# Substitutions in a nanobody against a Vibrio HPt domain-containing protein

The surface this nanobody covers on its target, an HPt domain-containing protein from Vibrio, is mostly helical. It combines acidic side chains, exposed hydrophobic residues and a stretch rich in glycine and serine.

Target sequence: MMPENERLVIQQETHYFIQELCDGDVDDALGLIEELSVHANTLIRDSDSKSHLDSAIHKISGSCGVMGFDTLAATLKHLQRNASSSSLIAEQFNTMLARYISLIKSEY

Starting nanobody: QLQLVESGGGLVQAGGSMRLSCAASGSTTDRIWGWHRQAPGKQRELVAAILGGNANYDDSVKGRFTISRDNTKNTVYLQMNSLKVEDTAVYYCARTRLPLSDDGYWGQGTQVTVSS

A model of the two together, with the target as the first chain:
């Protein structure tokens, strides 16, 4: 269950992403999110050390930041600080990304 | 087909500044400009990326480097201030769908050398 304030913030982030960064092109926006999903999960799964996982999280967080997904970036950084396993990080990343996708599909 | 040409690299003393430019000709649907760098013996790493007006930076360059673009010239810039010897690398501009991906269009690279 998503807290009410978090849902509103994610909704604002998806609106900004679609309207301001993707010029209102919803299909292109969803395509970029799918590419983010594939690449991020690959980076996490291929991490074979704490150092490699930290590097992966840094890259994924940076990509999220460029796309305006600040809540997702912050969640990844939080999980990193708590020494979370790669499997937990992937699970939480995918759960949150699904929220972005769901809000985009419901609004557009 | 998109072609990218970097310029502005060279030799600079530590603490100095340098501005890289990358001009594009042609067209693409890829939206993200990126600057990457590869130091000797290291893997290529993303330094900065910009999508629309939204920029993000590697932690090692935050506060020192600024990515910007000029849509009228189809050009992206990297302003590099407070340069360190550790910034020595070949710098590549790229136009990609995602900053994580090596797919897309890449320049040939420009050498930046920071001397102590």
């Amino acid at each position: 269950m998503m807290p009410e304030n978090e849902r509103l913030v994610i909704q604002q982030e998806t609106h900004y992403f679609i309207q301001e960064l993707c010029d209102g092109d919803v299909d292109d926006a969803l395509g970029l999110i799918e590419e983010l999903s594939v690449h991020a999960n690959t980076l996490i799964r291929d991490s074979d050390s704490k150092s490699h996982l930290d590097s992966a999280i840094h890259k994924i967080s940076g990509s999220c930041g460029v796309m305006g997904f600040d809540t997702l970036a912050a969640t990844l950084k939080h999980l990193q600080r708590n020494a979370s396993s790669s499997s937990l990080i992937a699970e939480q990343f995918n759960t949150m990304l699904a929220r972005y996708i769901s809000l985009i599909k419901s609004e557009y | 087909q998109l072609q990218l040409v970097e310029s502005g690299g060279g030799l600079v003393q530590a603490g100095g500044s340098m501005r890289l430019s990358c001009a594009a000709s042609g067209s693409t649907t890829d939206r993200i400009w990126g600057w990457h760098r590869q130091a000797p013996g290291k893997q290529r790493e993303l330094v900065a990326a910009i999508l629309g007006g939204n920029a993000n930076y590697d932690d090692s360059v935050k506060g020192r480097f600024t990515i910007s673009r000029d849509n009228t010239k189809n050009t992206v810039y990297l302003q590099m201030n407070s340069l360190k010897v550790e910034d020595t690398a070949v710098y590549y501009c790229a136009r990609t769908r995602l900053p994580l991906s090596d797919d897309g269009y890449w320049g040939q690279g420009t050498q930046v050398t920071v001397s102590s």

All structures and outcomes here are computed, and none is measured experimentally. Numbering runs sequentially along each chain and follows no antibody scheme. Each round modifies the reference, meaning the best design so far.

## Round 1: R31L/R97Y

The call for R31L/R97Y is that predicted binding is sharply down. In the reference, binder Arg31 in CDR1 forms salt bridges with target Asp23 and Asp28, while Arg97 in CDR3 pairs with target Asp28 and Glu35. The variant cannot be placed reliably. Removing two positive charges facing an acidic patch is a plausible cause, though their shares cannot be separated.

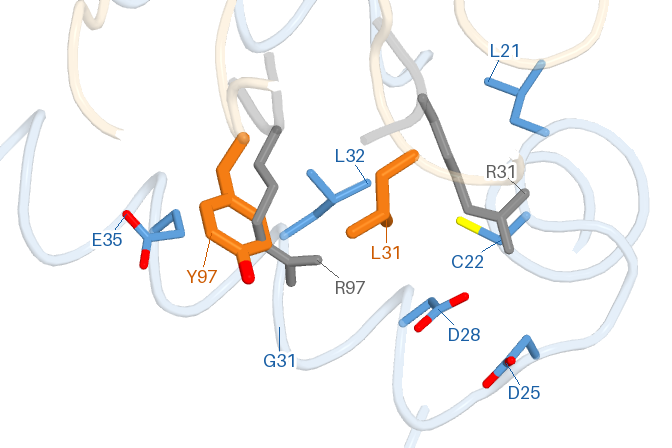
R31L/R97Y near target Asp28, Leu32 and Glu35, with old side chains gray, new ones orange and target residues blue. Each close-up shows one of several predicted models, with close polar atoms joined by dashes; only those that persist from model to model count as bonds in the text.

## Round 2: R31F

Variant R31F behaves as a compromised binder in the prediction. Phenylalanine gives up both salt bridges and the packing against target Cys22 without finding a stable partner. Binder Asp30 also ends up near target Asp28, which probably adds repulsion.

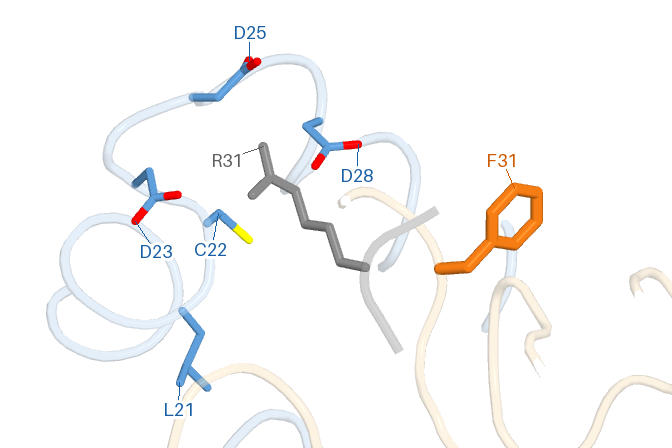
R31F near target Cys22, Asp23 and Asp28.

## Round 3: T28S

With T28S, the nanobody is predicted to bind about as well as the reference. Neither threonine nor serine makes a lasting target contact from this CDR1 position, and the substitution is not kept.

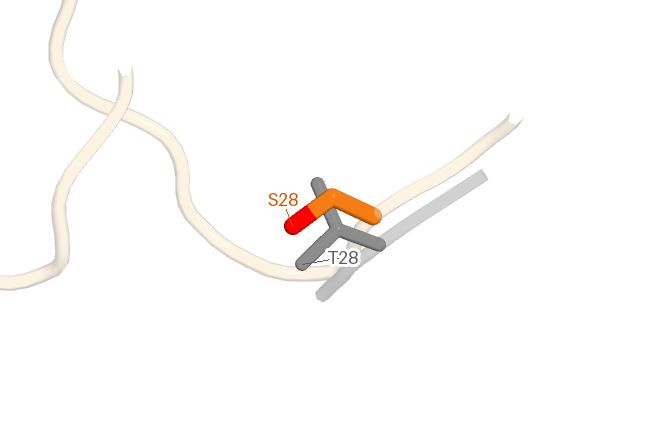
T28S, with no target residue close enough to draw.

## Round 4: L51I

L51I likely makes a far poorer binder than the reference. Leu51 in CDR2 rests against target Leu21 and Met67, whereas the isoleucine variant has no dependable binding mode. Both residues are hydrophobic, so branching closer to the backbone may spoil the fit.

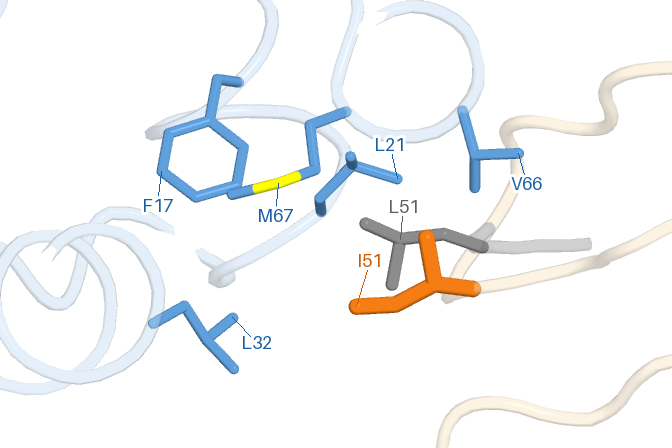
L51I near target Leu21, Val66 and Met67.

## Round 5: N56L

Should N56L be made, recognition is expected to deteriorate. Asn56 in CDR2 lies over target Gly62, Gly65 and Val66, and leucine loses Gly65. The hydrogen bond from binder Asp58 to target His58 also goes, as does binder Leu100's contact with target His39, suggesting a shift in seating.

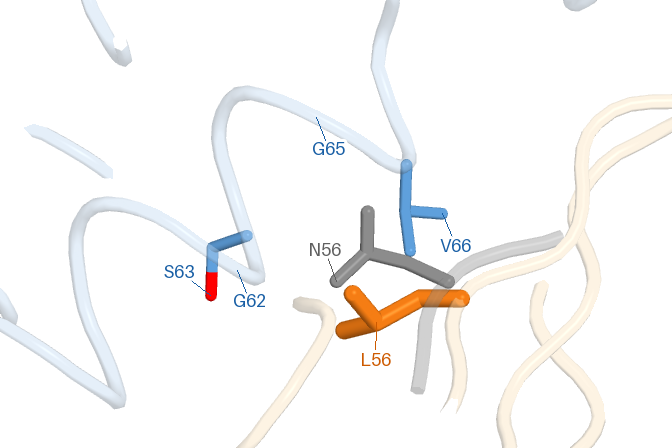
N56L beside target Gly62, Gly65 and Val66.

## Round 6: G52Y

Carrying G52Y, the nanobody is predicted to bind far worse. Gly52 in CDR2 only grazes target Leu21, and with tyrosine no convincing complex emerges. A broad, rigid ring may be hard to accommodate here.

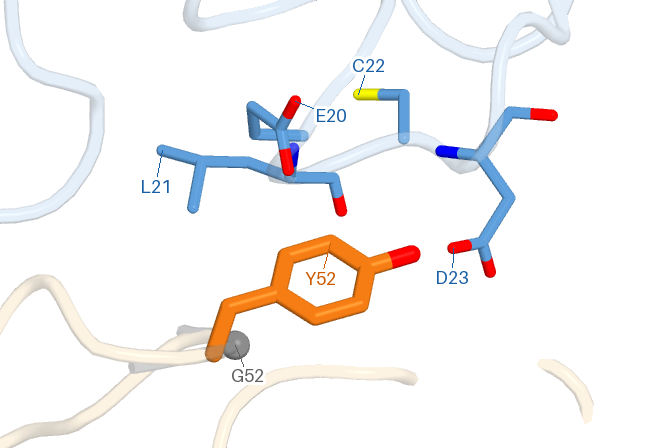
G52Y laid onto the reference pose, near target Leu21 and Asp23.

## Round 7: G53D/D58G

For G53D/D58G, predicted binding is down. CDR2 position 53 merely brushes target Leu21 either way, but Gly58 loses aspartate's hydrogen bond and most of its contact with target His58. New links from binder Asn56 to the target Gly62 backbone and binder Asp59 to target Lys77 apparently fail to compensate. Either substitution could contribute.

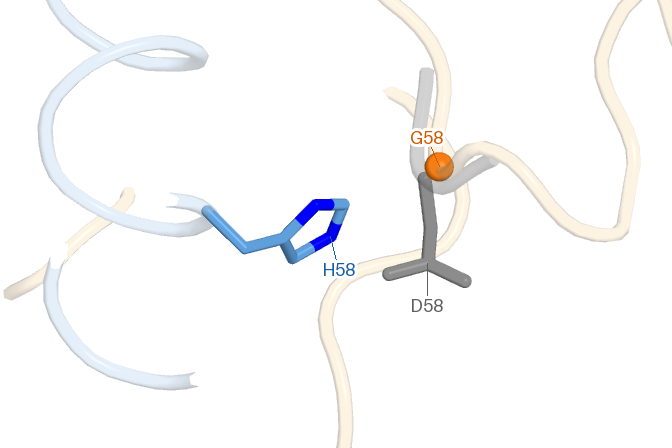
D58G beside target His58.

## Round 8: R97H/P99L

R97H/P99L is modelled as a weaker binder. In CDR3, His97 still touches target Glu35 but loses both salt bridges and the contact with target Leu32. Leu99 keeps proline's contact with target Ser63 and adds Val66. Lost charge pairing is a reasonable suspect, although removing proline could also loosen the loop.

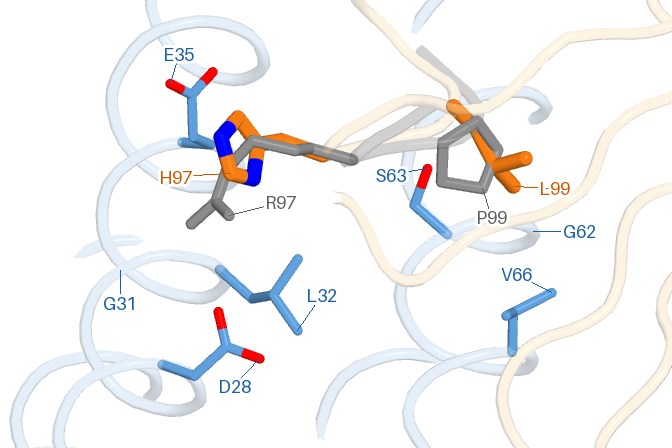
R97H/P99L near target Asp28, Glu35, Ser63 and Val66.

## Round 9: D58L

With D58L, the nanobody is expected to bind more loosely. Leucine still packs against target His58 but cannot hydrogen-bond through its side chain. Binder Asp59 again gains a salt bridge to target Lys77, so the polar contact with His58 seems the more valuable one.

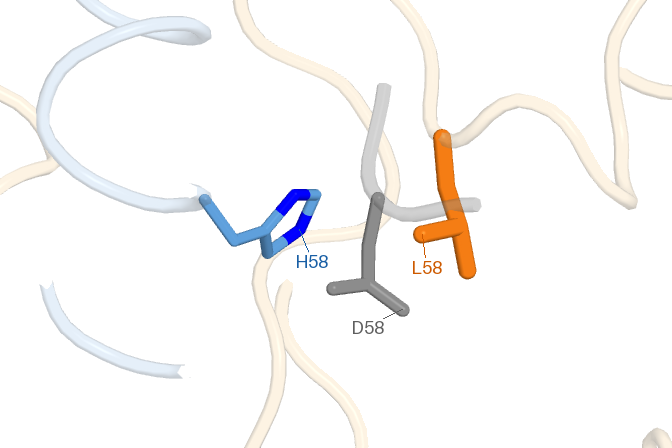
D58L beside target His58.

## Round 10: L98K

L98K gives a poorer predicted binder. Leu98 in CDR3 sits against target Glu35 and Leu36. Lysine gains a salt bridge to Glu35 but leaves Leu36, and binder Arg97 loses target Leu32. Despite the nearby acid, this spot appears to prefer hydrophobic packing.

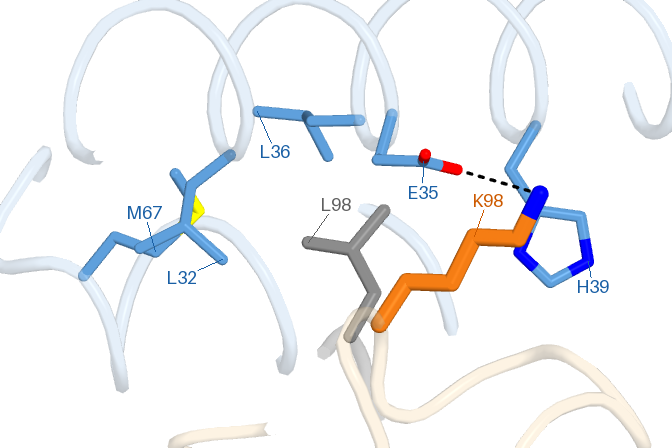
L98K near target Leu32, Glu35 and Leu36.

## Round 11: N56P

If N56P is made, predicted recognition deteriorates severely. Where asparagine covers target Gly62, Gly65 and Val66, proline yields no trustworthy arrangement. Its constrained backbone and missing amide hydrogen may distort CDR2.

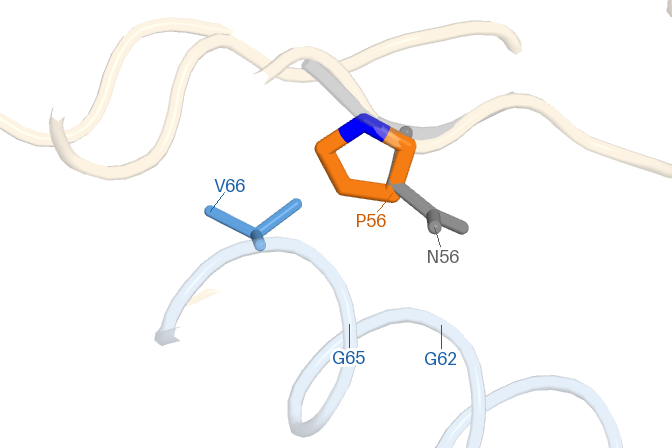
N56P laid onto the reference pose, beside target Gly62, Gly65 and Val66.

## Round 12: L51R/R97Q

Carrying L51R/R97Q, the nanobody is computed to bind much worse, with no reliable placement. Arg51 puts a charge where leucine meets hydrophobic target Leu21 and Met67, while Gln97 cannot form salt bridges with target Asp28 and Glu35. Either could be damaging, and the starting design remains the reference.

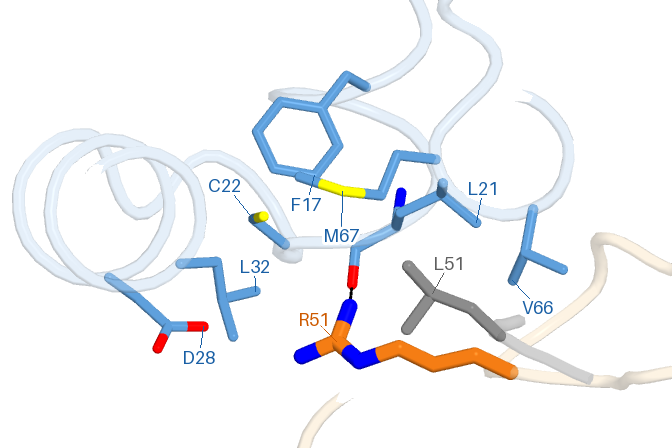
L51R near target Leu21, Leu32 and Met67.

## Round 13: N56Y

The call for N56Y is that predicted binding is up, and it becomes the reference. Tyrosine covers the same target Gly62, Gly65 and Val66. Glycines leave the helix backbone exposed, which plausibly suits a flat ring better than branched leucine. Meanwhile, binder Asn54 gains contact with target Tyr16, and binder Leu51 loses target Met67.

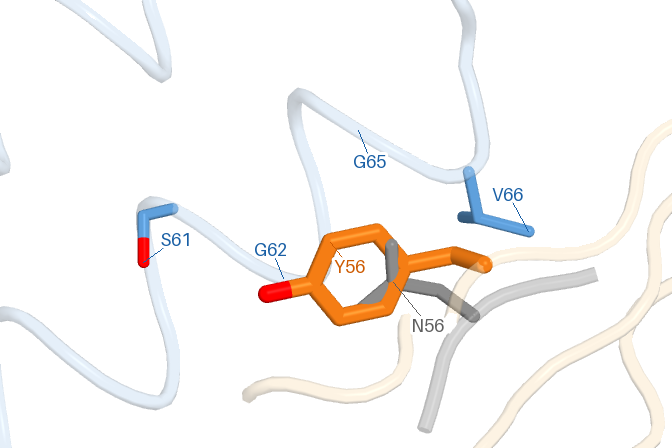
N56Y beside target Gly62, Gly65 and Val66.

## Round 14: P99F

Variant P99F behaves as a weaker binder in the model. Phenylalanine keeps proline's contacts with target Ser63 and Val66, adding Gly62 and a backbone hydrogen bond to Ser63. Neighbouring binder Leu100, however, trades target Ser63 for Leu36, Ala40 and Leu43. Proline may hold a loop shape that matters more than extra contacts.

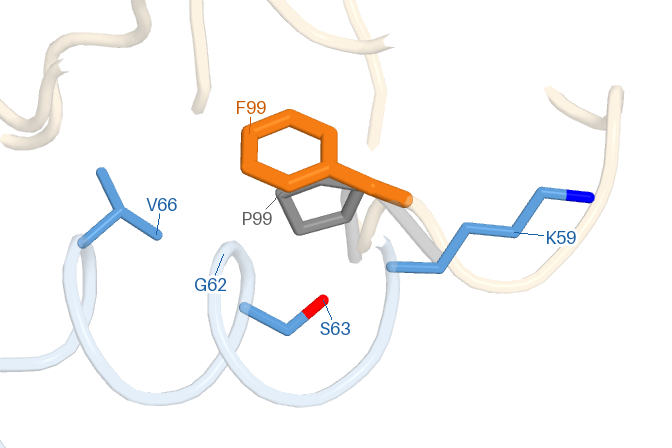
P99F near target Gly62, Ser63 and Val66.

## Round 15: A49I

With A49I, predicted binding is looser. Both side chains touch target Val66 from CDR2, but the added bulk seems to displace the loop. Binder Asn54 gains packing on target Val66 while losing Tyr16, Leu21 and its hydrogen bond to Gly65. New contacts between binder Tyr56 and target His58 apparently do not repay that.

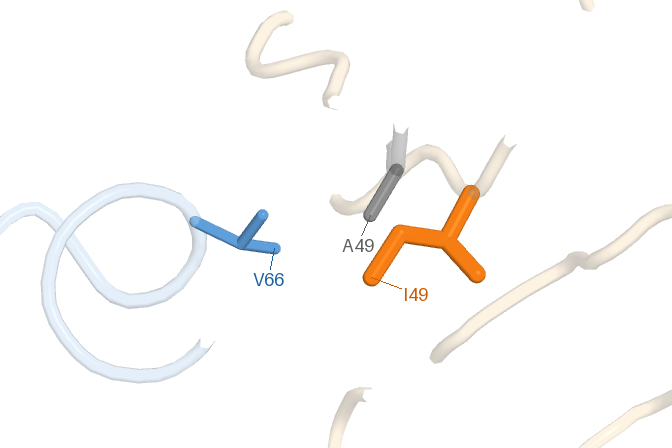
A49I beside target Val66.

## Round 16: R31I/Y56V

R31I/Y56V is expected to be a far poorer binder. Ile31 loses the salt bridges to target Asp23 and Asp28 and only skims Leu32. The smaller Val56 no longer reaches target Gly62, and binder Asn54 leaves target Tyr16 and Leu21. Charge pairing and packing change together, so neither substitution takes sole blame.

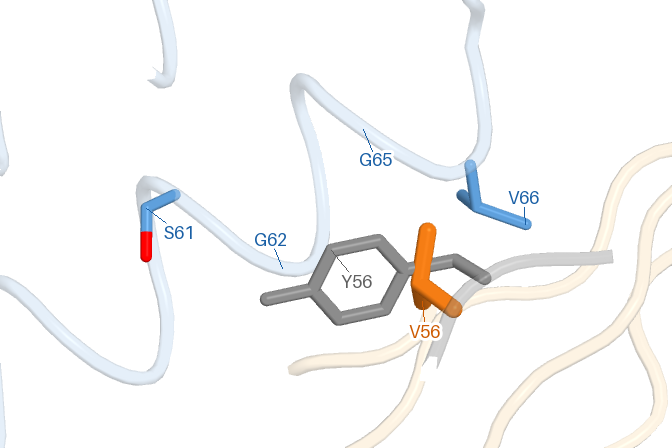
Y56V beside target Gly62, Gly65 and Val66.

## Round 17: N54D/R97E

Should N54D/R97E be made, predicted recognition falls steeply, leaving no credible complex. Binder Asn54 hydrogen-bonds to the backbone of target Gly65 and Val66, and aspartate lacks its donor group. Glu97 would face target Asp28 and Glu35 with a like charge. Both are plausible causes.

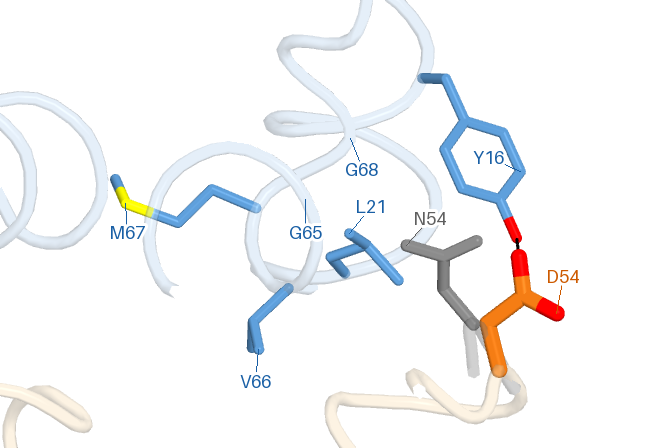
N54D near target Tyr16, Leu21, Gly65 and Val66.

## Round 18: G52K/G53S

Carrying G52K/G53S, the nanobody is predicted to bind better, and both substitutions join N56Y in the reference. Where glycine has no stable contact, Lys52 lies along target Leu21 and pairs with Asp23, a setting that suits a flexible chain with a charged tip. Binder position 53 trades a glancing contact with target Leu21 for one with Tyr16.

Binder Leu98 and Leu100 gain target Met67 and Ala40, respectively, while binder Arg31 loses both salt bridges. Lysine's contacts offer an explanation, but neither substitution is tested alone.

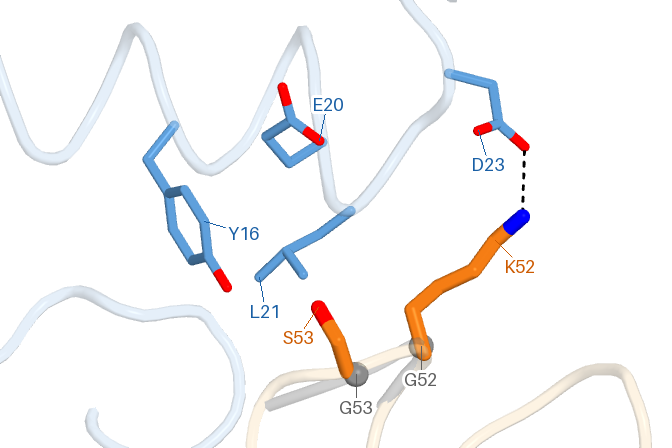
G52K/G53S near target Tyr16, Leu21 and Asp23.

## Round 19: T28S

For T28S on this reference, predicted binding is up, and the substitution is kept. Neither residue contacts the target steadily, but binder Arg31 regains its salt bridge to target Asp28. An indirect effect on CDR1 is possible, though direct contacts do not explain the difference from round 3.

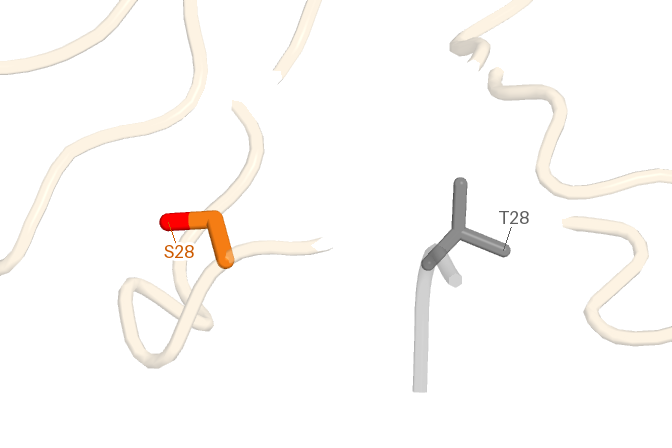
T28S with the old binder laid onto the new pose and no target residue close enough to draw.

## The final design and what the target wants

The best design carries T28S/G52K/G53S/N56Y and is predicted to bind far better than the start, with a confidently modelled interface.

Final sequence: QLQLVESGGGLVQAGGSMRLSCAASGSSTDRIWGWHRQAPGKQRELVAAILKSNAYYDDSVKGRFTISRDNTKNTVYLQMNSLKVEDTAVYYCARTRLPLSDDGYWGQGTQVTVSS

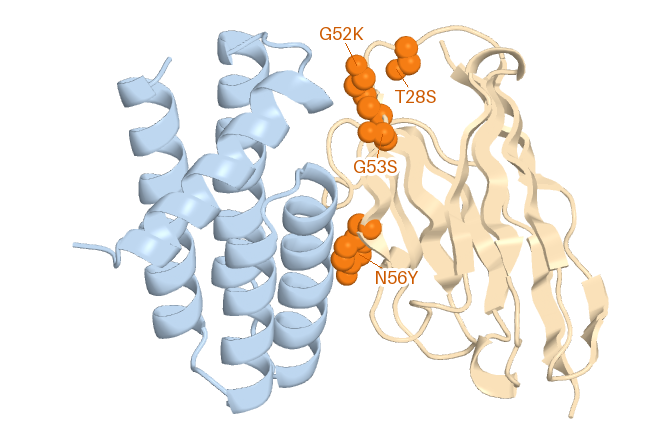
The final complex, with the target pale blue, the binder pale orange and the T28S/G52K/G53S/N56Y side chains as orange spheres.

The predictions favor positive side chains at binder positions 31, 52 and 97, facing target Asp23, Asp28 and Glu35. Over target Gly62, Gly65 and Val66 they favor tyrosine at binder position 56, with a small Ala49 nearby. Binder Asn54 hydrogen-bonds to the target backbone, and binder Asp58 to target His58. The binder's Leu51, Leu98, Pro99 and Leu100 supply hydrophobic packing, while framework residues add contacts with target Ser55, His58 and Lys77.

The predictions disfavor stripping positive charge opposite the acidic patch, putting lysine at binder position 98, or giving up the hydrogen bond at 58. Shape matters too: they count against isoleucine at 49 or 51, tyrosine at 52, leucine or proline at 56, and phenylalanine at 99.